# Nanobody recognition of a bacterial four-helix bundle protein

A helical surface rich in lysine and glutamate poses an awkward chemical problem. Its charged groups are costly to strip of water, and much of its nonpolar area lies along flexible side chains. The site examined here, on a bacterial four-helix bundle protein, was such a surface, and the binder was a nanobody (VHH). All structures and binding outcomes were computational predictions, and none came from an assay.

Target sequence: MEKNNNTILRFREFPVYKDSRKFRKEVKQLSKDKFPKEELYSLQQQLWRALDSILLNIAEGSDKHSDKDFSHFLNISLGSLNEVVACLDCAFDDNYIEKEEHEKFIVDSEKIIRQLKAFLSKVRKDNKRG

Starting nanobody: EVQLVESGGGLVQPGGSLRLSCAASGFSFRYFAMSWVRQAPGKGLEWVATITGISLYTDYVDSVKGRFTISRDNAKKSLYLQMNSLRAEDTAVYYCAKLNPKTREYDYRGQGTLVTVSS

In silico complex, binder last:
């Protein structure tokens, strides 16, 4: 498990992975600050699972496998981001978070969505393995 | 309404230190990255440093690395810039700024606080 010093675990250096880690930390903190306790095992749990899924699927897809496999996992990460947006919308509609908070995190979500879509496009068109 | 009020500027000799403060109100301070920007006489606006709201990641323009430290106190809705080893080229009006996430512009900044580094 320890090996290497060059390119092992290179997904950790992808800008989209680094940005997703920061995003996850910030959205989890928002939910801890603002969601009522009634949501702990409901909306908050769903939100946290979707946040984890973004990172885990970037990591899983980053292997030396084919570009088709990588695209598949990046698409799962995109779907998880859509779920995060939906959870934030629910939180806003239920008045847990303020308008400016909602808008800020929607914009952050959009940035990561754009990064994932650009990454998907490059993986497919570049057709380079590795 | 967003308000940002800078303070702590003054006249100081080269090598000296100053600590700038910014009092923020009218927005959810904790969740937004905040920056110090400055404008020297006859020059345009220069970004100095940024600190994120929750993660507290910091970044600095190269010319101040190792000399300036940005920090924040989310409970007091305050932003700080500790400036050490000041040089003449640090002379400027310093502004506390909030980035608008949609426009990517600094929509709000205060009146600024003047720092003059001169013997």
């Amino acid at each position: 498990m320890e090996k290497n010093n060059n390119t092992i675990l290179r997904f950790r250096e992808f800008p989209v992975y680094k940005d997703s880690r920061k995003f996850r930390k910030e959205v989890k903190q928002l939910s801890k600050d603002k969601f009522p306790k009634e949501e702990l095992y409901s909306l908050q749990q769903q939100l946290w699972r979707a946040l984890d899924s973004i990172l885990l699927n970037i990591a899983e897809g980053s292997d030396k496998h084919s570009d088709k496999d990588f695209s598949h996992f990046l698409n799962i990460s995109l779907g998880s981001l859509n779920e995060v947006v939906a959870c934030l919308d629910c939180a806003f509609d239920d008045n847990y978070i303020e308008k400016e908070e909602h808008e800020k995190f929607i914009v952050d979500s959009e940035k990561i969505i754009r990064q994932l879509k650009a990454f998907l496009s490059k993986v497919r068109k570049d057709n380079k393995r590795g | 309404e967003v308000q940002l009020v800078e303070s702590g500027g003054g006249l100081v000799q080269p090598g000296g230190s100053l600590r700038l403060s910014c009092a923020a109100s009218g927005f959810s301070f904790r969740y937004f990255a905040m920056s110090w920007v400055r404008q020297a006489p006859g020059k345009g606006l220069e970004w100095v440093a940024t600190i994120t709201g929750i993660s507290l990641y910091t970044d600095y323009v190269d010319s101040v690395k190792g000399r300036f430290t940005i920090s924040r106190d989310n409970a007091k809705k305050s932003l700080y810039l500790q400036m050490n080893s000041l040089r003449a080229e640090d002379t400027a009006v310093y502004y506390c700024a909030k980035l608008n996430p949609k426009t990517r512009e600094y929509d709000y900044r205060g009146q600024g606080t003047l720092v003059t580094v001169s013997s």

Residues were numbered sequentially along each chain, without an antibody numbering scheme. Each design was made from, and compared with, the best one so far, termed the working design. Substitutions were always in the binder, within its binding loops CDR1, CDR2 and CDR3.

## The CDR3 contacts

The first design changed proline 101 to methionine. The proline had rested against target Lys104 and Val107. For this variant, the prediction was weaker binding, and the starting sequence was retained. No reliable pose emerged, but the compact, rigid proline ring may have shaped the loop in a way that flexible methionine could not.

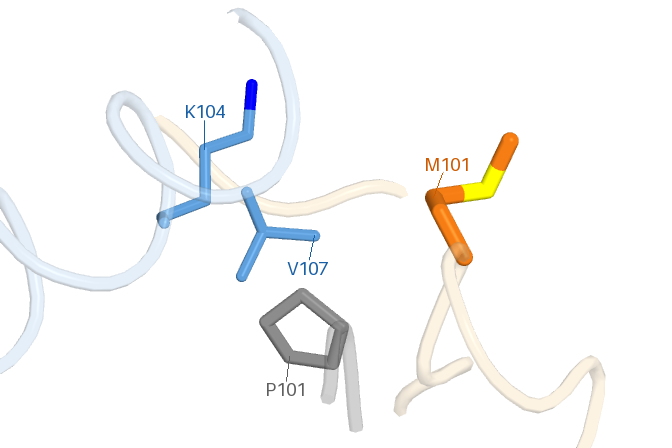
Proline 101 to methionine near target Lys104 and Val107, overlaid on the earlier pose, with the old side chain gray, the new one orange and target residues blue. Each close-up shows one of several predicted models, with close polar atoms joined by dashes; only those that persist from model to model count as bonds in the text.

Next came lysine 102 to histidine. The lysine had lain against target Glu103 and formed a salt bridge with it. With this substitution, recognition was expected to deteriorate sharply, so lysine stayed. The histidine could not be placed with confidence, leaving open whether the lost charge or a poor fit of the ring was responsible.

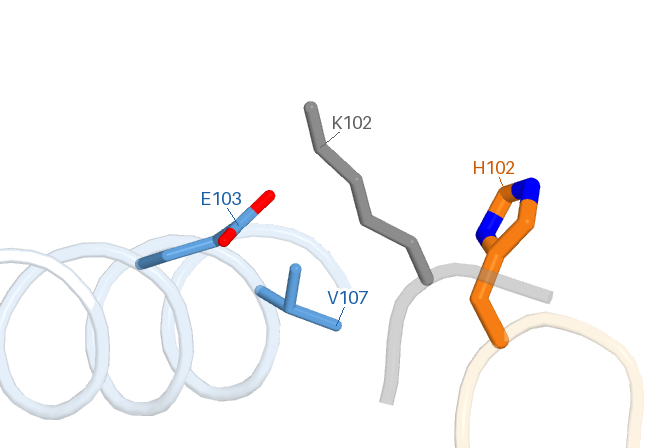
Lysine 102 to histidine, overlaid on the earlier pose beside target Glu103 and Val107.

## The aromatic contacts

One design combined tyrosine 31 to isoleucine, tyrosine 57 to tryptophan and proline 101 to phenylalanine. Binder Tyr31 had packed against target Leu30, Asp33, Glu101 and Phe105, with a hydrogen bond to Asp33 and a backbone hydrogen bond to Lys104. Binder Tyr57 had touched target Lys22, and the proline Lys104 and Val107. Modeling suggested that the combination greatly loosened binding, and it was discarded. The pose was uncertain, and the loss could not be assigned to any one substitution.

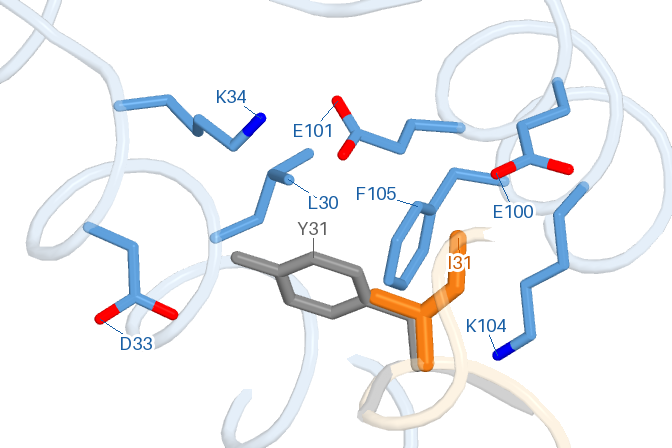
Tyrosine 31 to isoleucine, overlaid on the earlier pose among target Leu30, Asp33, Glu101 and Phe105.

Changing tyrosine 31 to phenylalanine kept the ring that met target Leu30 and Phe105 and removed only its hydroxyl. Predicted binding dropped, and tyrosine was kept. Although the new contacts were unresolved, the result suggested that the hydrogen bond to target Asp33 supplied something that ring packing alone did not.

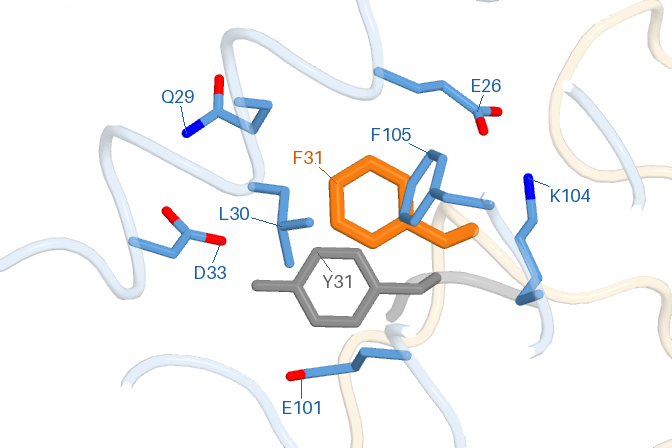
Tyrosine 31 to phenylalanine, with target Leu30, Asp33, Glu101 and Phe105.

## CDR2 and the acidic patch facing CDR1

The next substitution was serine 55 to arginine. The serine had only grazed target Lys22, Lys25 and Glu26. The computed verdict was much poorer binding, and the design was set aside. No dependable pose was obtained, but a long cationic side chain may have been repelled by the target lysines despite the nearby glutamate.

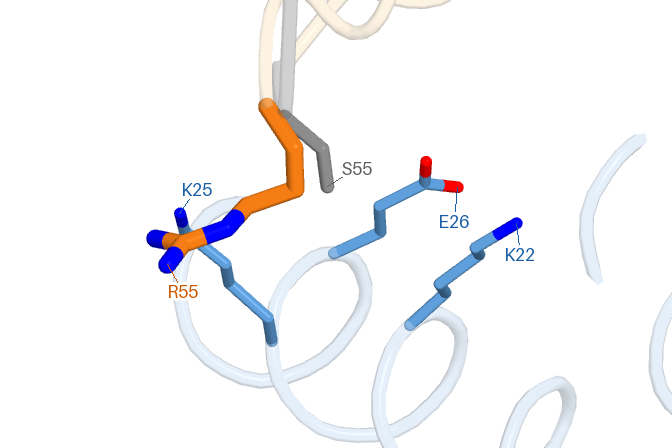
Serine 55 to arginine, overlaid on the earlier pose near target Lys22, Lys25 and Glu26.

Serine 28 to asparagine, isoleucine 54 to tyrosine and tyrosine 57 to glutamine were made together. The serine had hydrogen-bonded to target Glu100 and Glu101, the isoleucine had leaned on Glu26 and Gln29, and the tyrosine on Lys22. Recognition was predicted to deteriorate greatly, and none was adopted. The complex was poorly defined. Larger residues at binder positions 28 and 54 might have crowded the helices, but their effects were not separated.

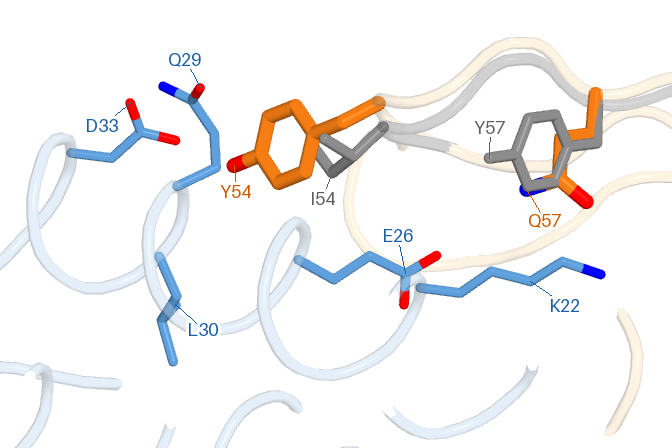
Isoleucine 54 to tyrosine and tyrosine 57 to glutamine, overlaid on the earlier pose near target Lys22, Glu26 and Gln29.

Another design joined phenylalanine 27 to glutamine, tyrosine 31 to leucine and serine 55 to glutamate. The phenylalanine had brushed target Glu100 and the serine Lys22, Lys25 and Glu26, whereas the tyrosine had been seated against Leu30, Asp33 and Phe105. The model indicated far looser binding than for the working design, which stood. Loss of the tyrosine was a plausible cause, though neither isolated nor supported by a trustworthy pose.

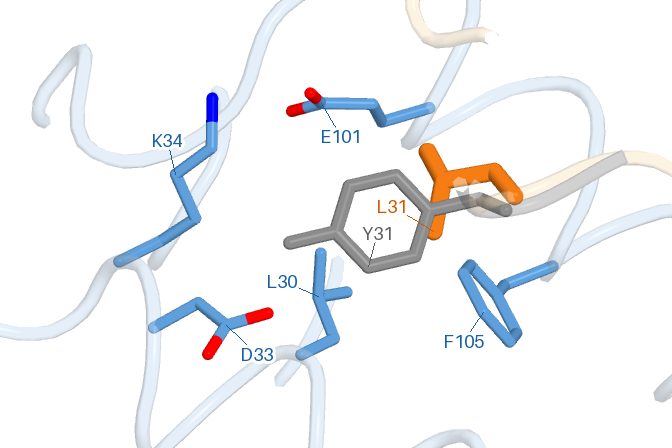
Tyrosine 31 to leucine, overlaid on the earlier pose among target Leu30, Asp33 and Phe105.

Serine 28 to glutamate was then made alone. The serine's hydrogen bonds to target Glu100 and Glu101 had included a backbone bond with Glu100. Given this substitution, computed binding fell steeply, and serine remained. The new side chain had no reliable placement. Most likely, replacing a small hydrogen-bond donor with a carboxylate created repulsion at an already acidic patch.

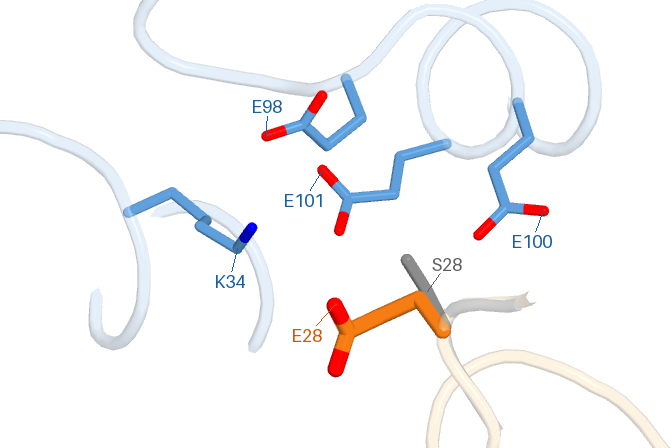
Serine 28 to glutamate, overlaid on the earlier pose beside target Lys34, Glu98, Glu100 and Glu101.

Tyrosine 57 to aspartate replaced the ring that had lain along target Lys22. This variant was predicted to bind better and became the working design. Binder Asp57 formed a salt bridge with that lysine, suggesting that pairing with its charge was worth more than covering its side chain. In the new model, binder Ser55 also hydrogen-bonded to target Glu26.

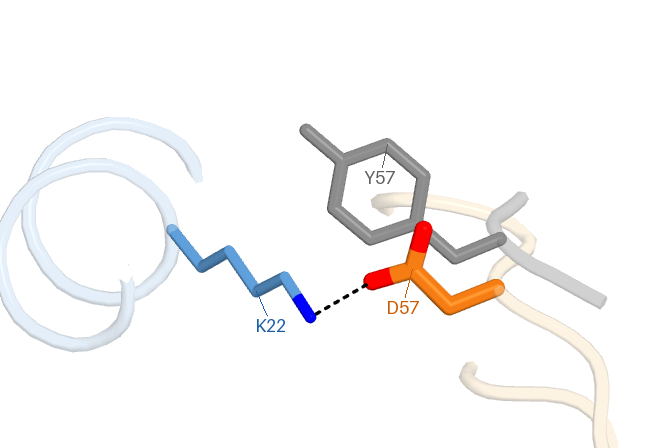
Tyrosine 57 to aspartate, with target Lys22.

## Contacts across the three loops

Arginine 30 to histidine, phenylalanine 32 to asparagine and serine 55 to tyrosine followed as a group. The arginine had touched target Gln29 and formed a salt bridge with Asp33, the phenylalanine had covered Glu100 and Lys104, and the serine had bonded to Glu26. Recognition was expected to suffer severely, and the group was dropped. Without a credible pose, lost aromatic packing and added bulk in CDR2 were only possible explanations.

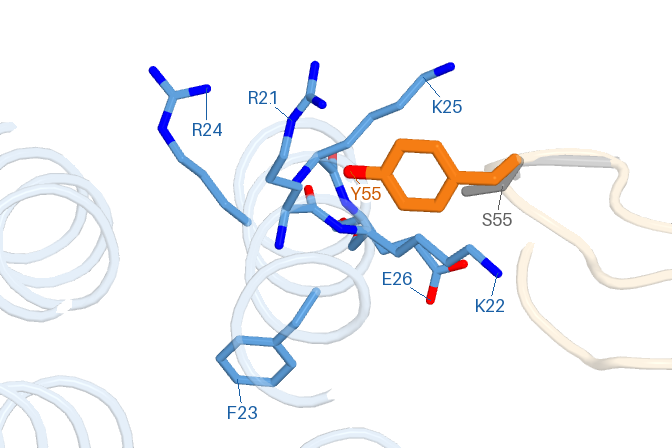
Serine 55 to tyrosine, overlaid on the earlier pose near target Lys22, Lys25 and Glu26.

The next design carried serine 28 to glycine, tyrosine 31 to alanine and serine 55 to leucine. Binder Ser28 had hydrogen-bonded to target Glu100 and Glu101, the tyrosine to Asp33, and binder Ser55 to target Glu26. Modeling pointed to much looser binding, so the working design was unchanged. The geometry was uncertain, but stripping away the CDR1 side chains probably removed both polar anchoring and packing. The leucine's own effect could not be judged.

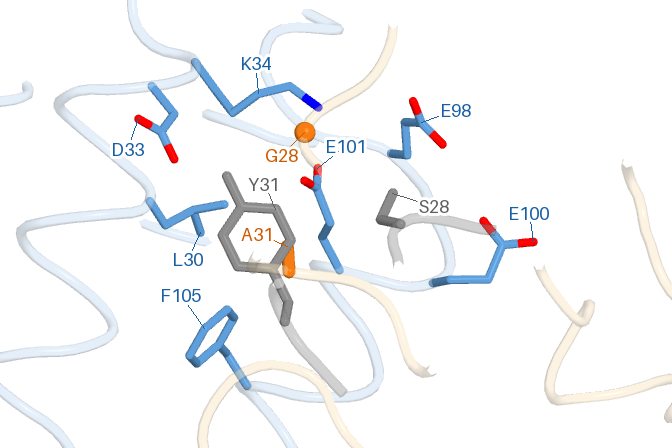
Tyrosine 31 to alanine and serine 28 to glycine, with target Leu30, Asp33, Glu100, Glu101 and Phe105.

Lysine 102 to valine altered a residue that, in the working design, touched target Glu103 without the earlier salt bridge. Predicted binding stayed about level, and lysine was retained. The valine made only glancing contact with target Val107. A positive charge thus appeared dispensable here, and the histidine result may have reflected ring shape, although it arose in a different background.

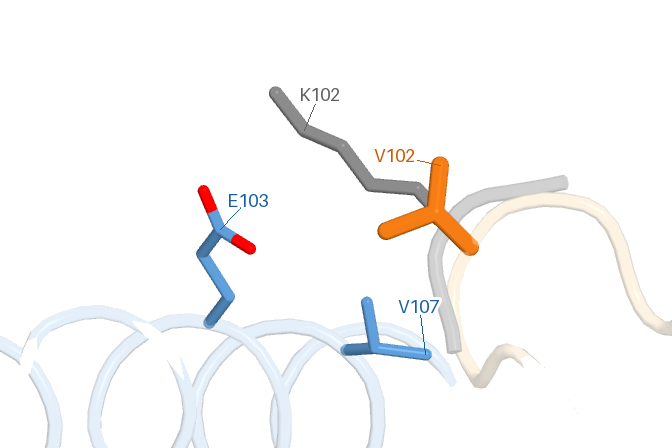
Lysine 102 to valine, with target Glu103 and Val107.

Serine 28 to glycine was also combined with isoleucine 54 to leucine and lysine 98 to serine. The serine had engaged target Glu100 and Glu101 and the isoleucine Glu26 and Gln29, while the lysine had no persistent partner on the target. The prediction for this variant was far weaker binding, and it was not kept. No pose was well supported. Loss of the binder Ser28 hydroxyl fitted the earlier results, but either accompanying substitution could have contributed.

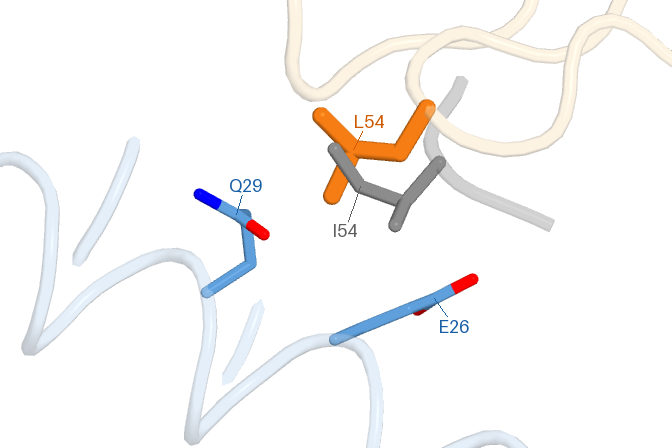
Isoleucine 54 to leucine, with target Glu26 and Gln29.

## Position 55 and the flanks of CDR1 and CDR2

Arginine 30 to asparagine, threonine 52 to serine and serine 55 to isoleucine were introduced together. The arginine had contacted target Gln29 and Asp33, the threonine had made no lasting contact, and the serine had hydrogen-bonded to Glu26. Recognition was predicted to improve, and all three entered the working design. Binder Ile55 packed against target Lys22, Lys25 and Glu26, and binder Ser28 gained packing on target Glu100. Neither Asn30 nor Ser52 of the binder steadily touched the target. Covering the hydrocarbon stems of the charged residues may have outweighed the lost polar interactions, although no substitution could be credited alone.

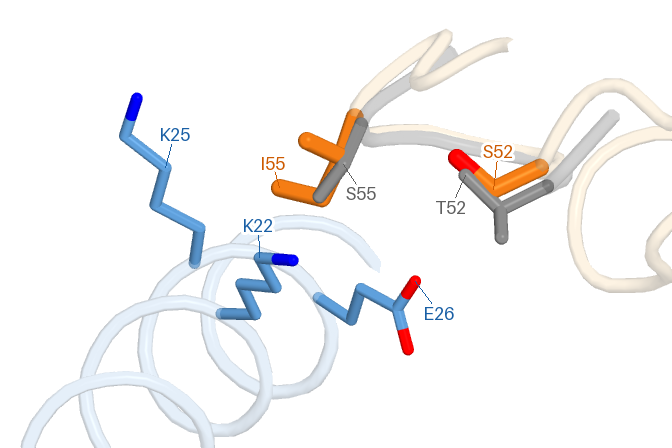
Serine 55 to isoleucine and threonine 52 to serine, with target Lys22, Lys25 and Glu26.

A further design comprised tyrosine 31 to leucine, phenylalanine 32 to tyrosine and isoleucine 55 to valine. The tyrosine had met target Leu30, Asp33, Glu101 and Phe105, the phenylalanine Glu100 and Lys104, and the isoleucine Lys22, Lys25 and Glu26. The model suggested greatly loosened binding, and the design was rejected. Its contacts could not be established. Removing binder Tyr31 was again a likely contributor, which left the two conservative substitutions unjudged.

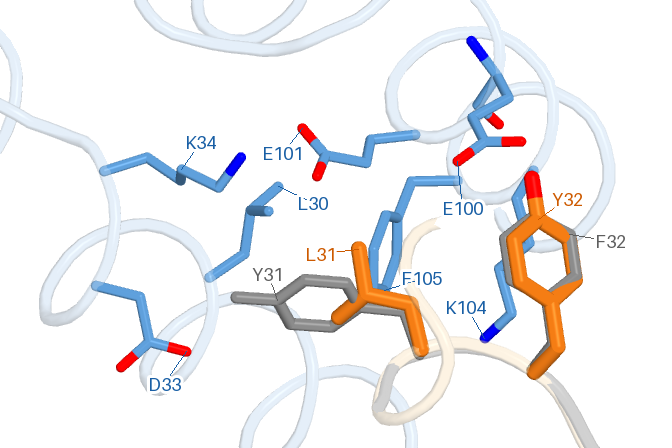
Tyrosine 31 to leucine and phenylalanine 32 to tyrosine, overlaid on the earlier pose near target Asp33, Glu100, Lys104 and Phe105.

Alanine 33 to glutamate changed a residue with no sustained target contact. Computed binding rose, and the substitution was carried forward. Binder Glu33 likewise made no steady contact, so the interface did not explain the gain. Longer-range attraction to target lysines or an effect on loop shape remained conjecture.

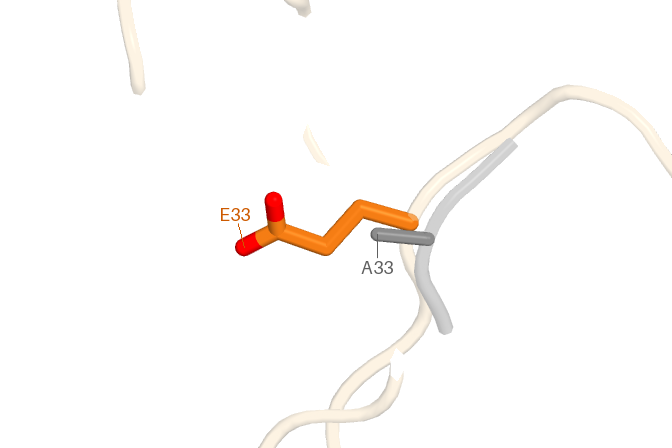
Alanine 33 to glutamate, with no target residue near enough to be drawn.

Isoleucine 55 to tyrosine replaced the side chain lying across target Lys22, Lys25 and Glu26. This variant was predicted to bind less well, and isoleucine stayed. The tyrosine packed against the same residues, so the difference probably lay in fit, with a broad ring suiting this surface less than a compact aliphatic group.

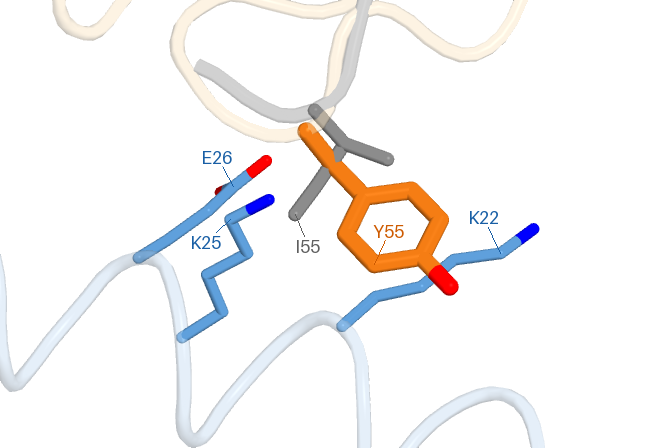
Isoleucine 55 to tyrosine, with target Lys22, Lys25 and Glu26.

## The whole interface

The best design carried arginine 30 to asparagine, alanine 33 to glutamate, threonine 52 to serine, serine 55 to isoleucine and tyrosine 57 to aspartate. It was predicted to bind far better than the starting nanobody, with moderate confidence in the modeled interface.

Final nanobody: EVQLVESGGGLVQPGGSLRLSCAASGFSFNYFEMSWVRQAPGKGLEWVATISGIILDTDYVDSVKGRFTISRDNAKKSLYLQMNSLRAEDTAVYYCAKLNPKTREYDYRGQGTLVTVSS

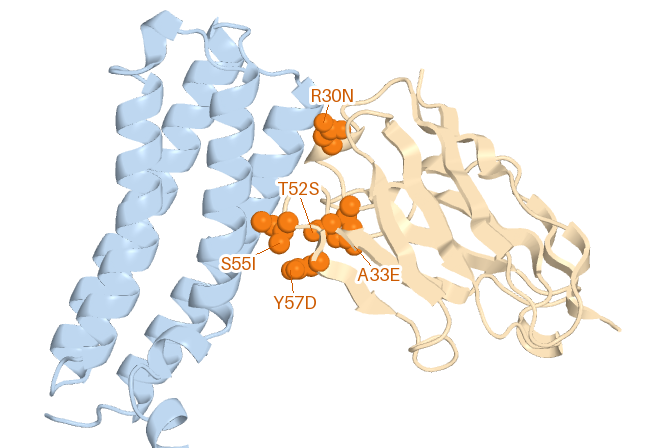
The final complex, with the target pale blue, the binder pale orange and side chains that differ from the start as orange spheres.

In CDR1, the predictions favored a small hydrogen-bond donor, Ser28, facing target Glu100 and Glu101. They also favored Tyr31, with its ring against target Leu30 and Phe105 and its hydroxyl available to Asp33. Binder Phe32 and Ile54 supplied further packing, though neither was varied alone. In CDR2, the preferred arrangement was isoleucine at position 55, across target Lys22, Lys25 and Glu26, and aspartate at 57, paired with Lys22. In CDR3, proline was preferred at 101, while 102 accepted lysine or valine. Glutamate at binder position 33 helped without steady contact.

The predictions disfavored glutamate at binder position 28, loss of the hydroxyl at 31, arginine or tyrosine at 55, methionine at 101 and histidine at 102. Overall, they favored preserving the CDR1 hydrogen bonds while meeting the target's lysines with compact nonpolar packing and complementary charge.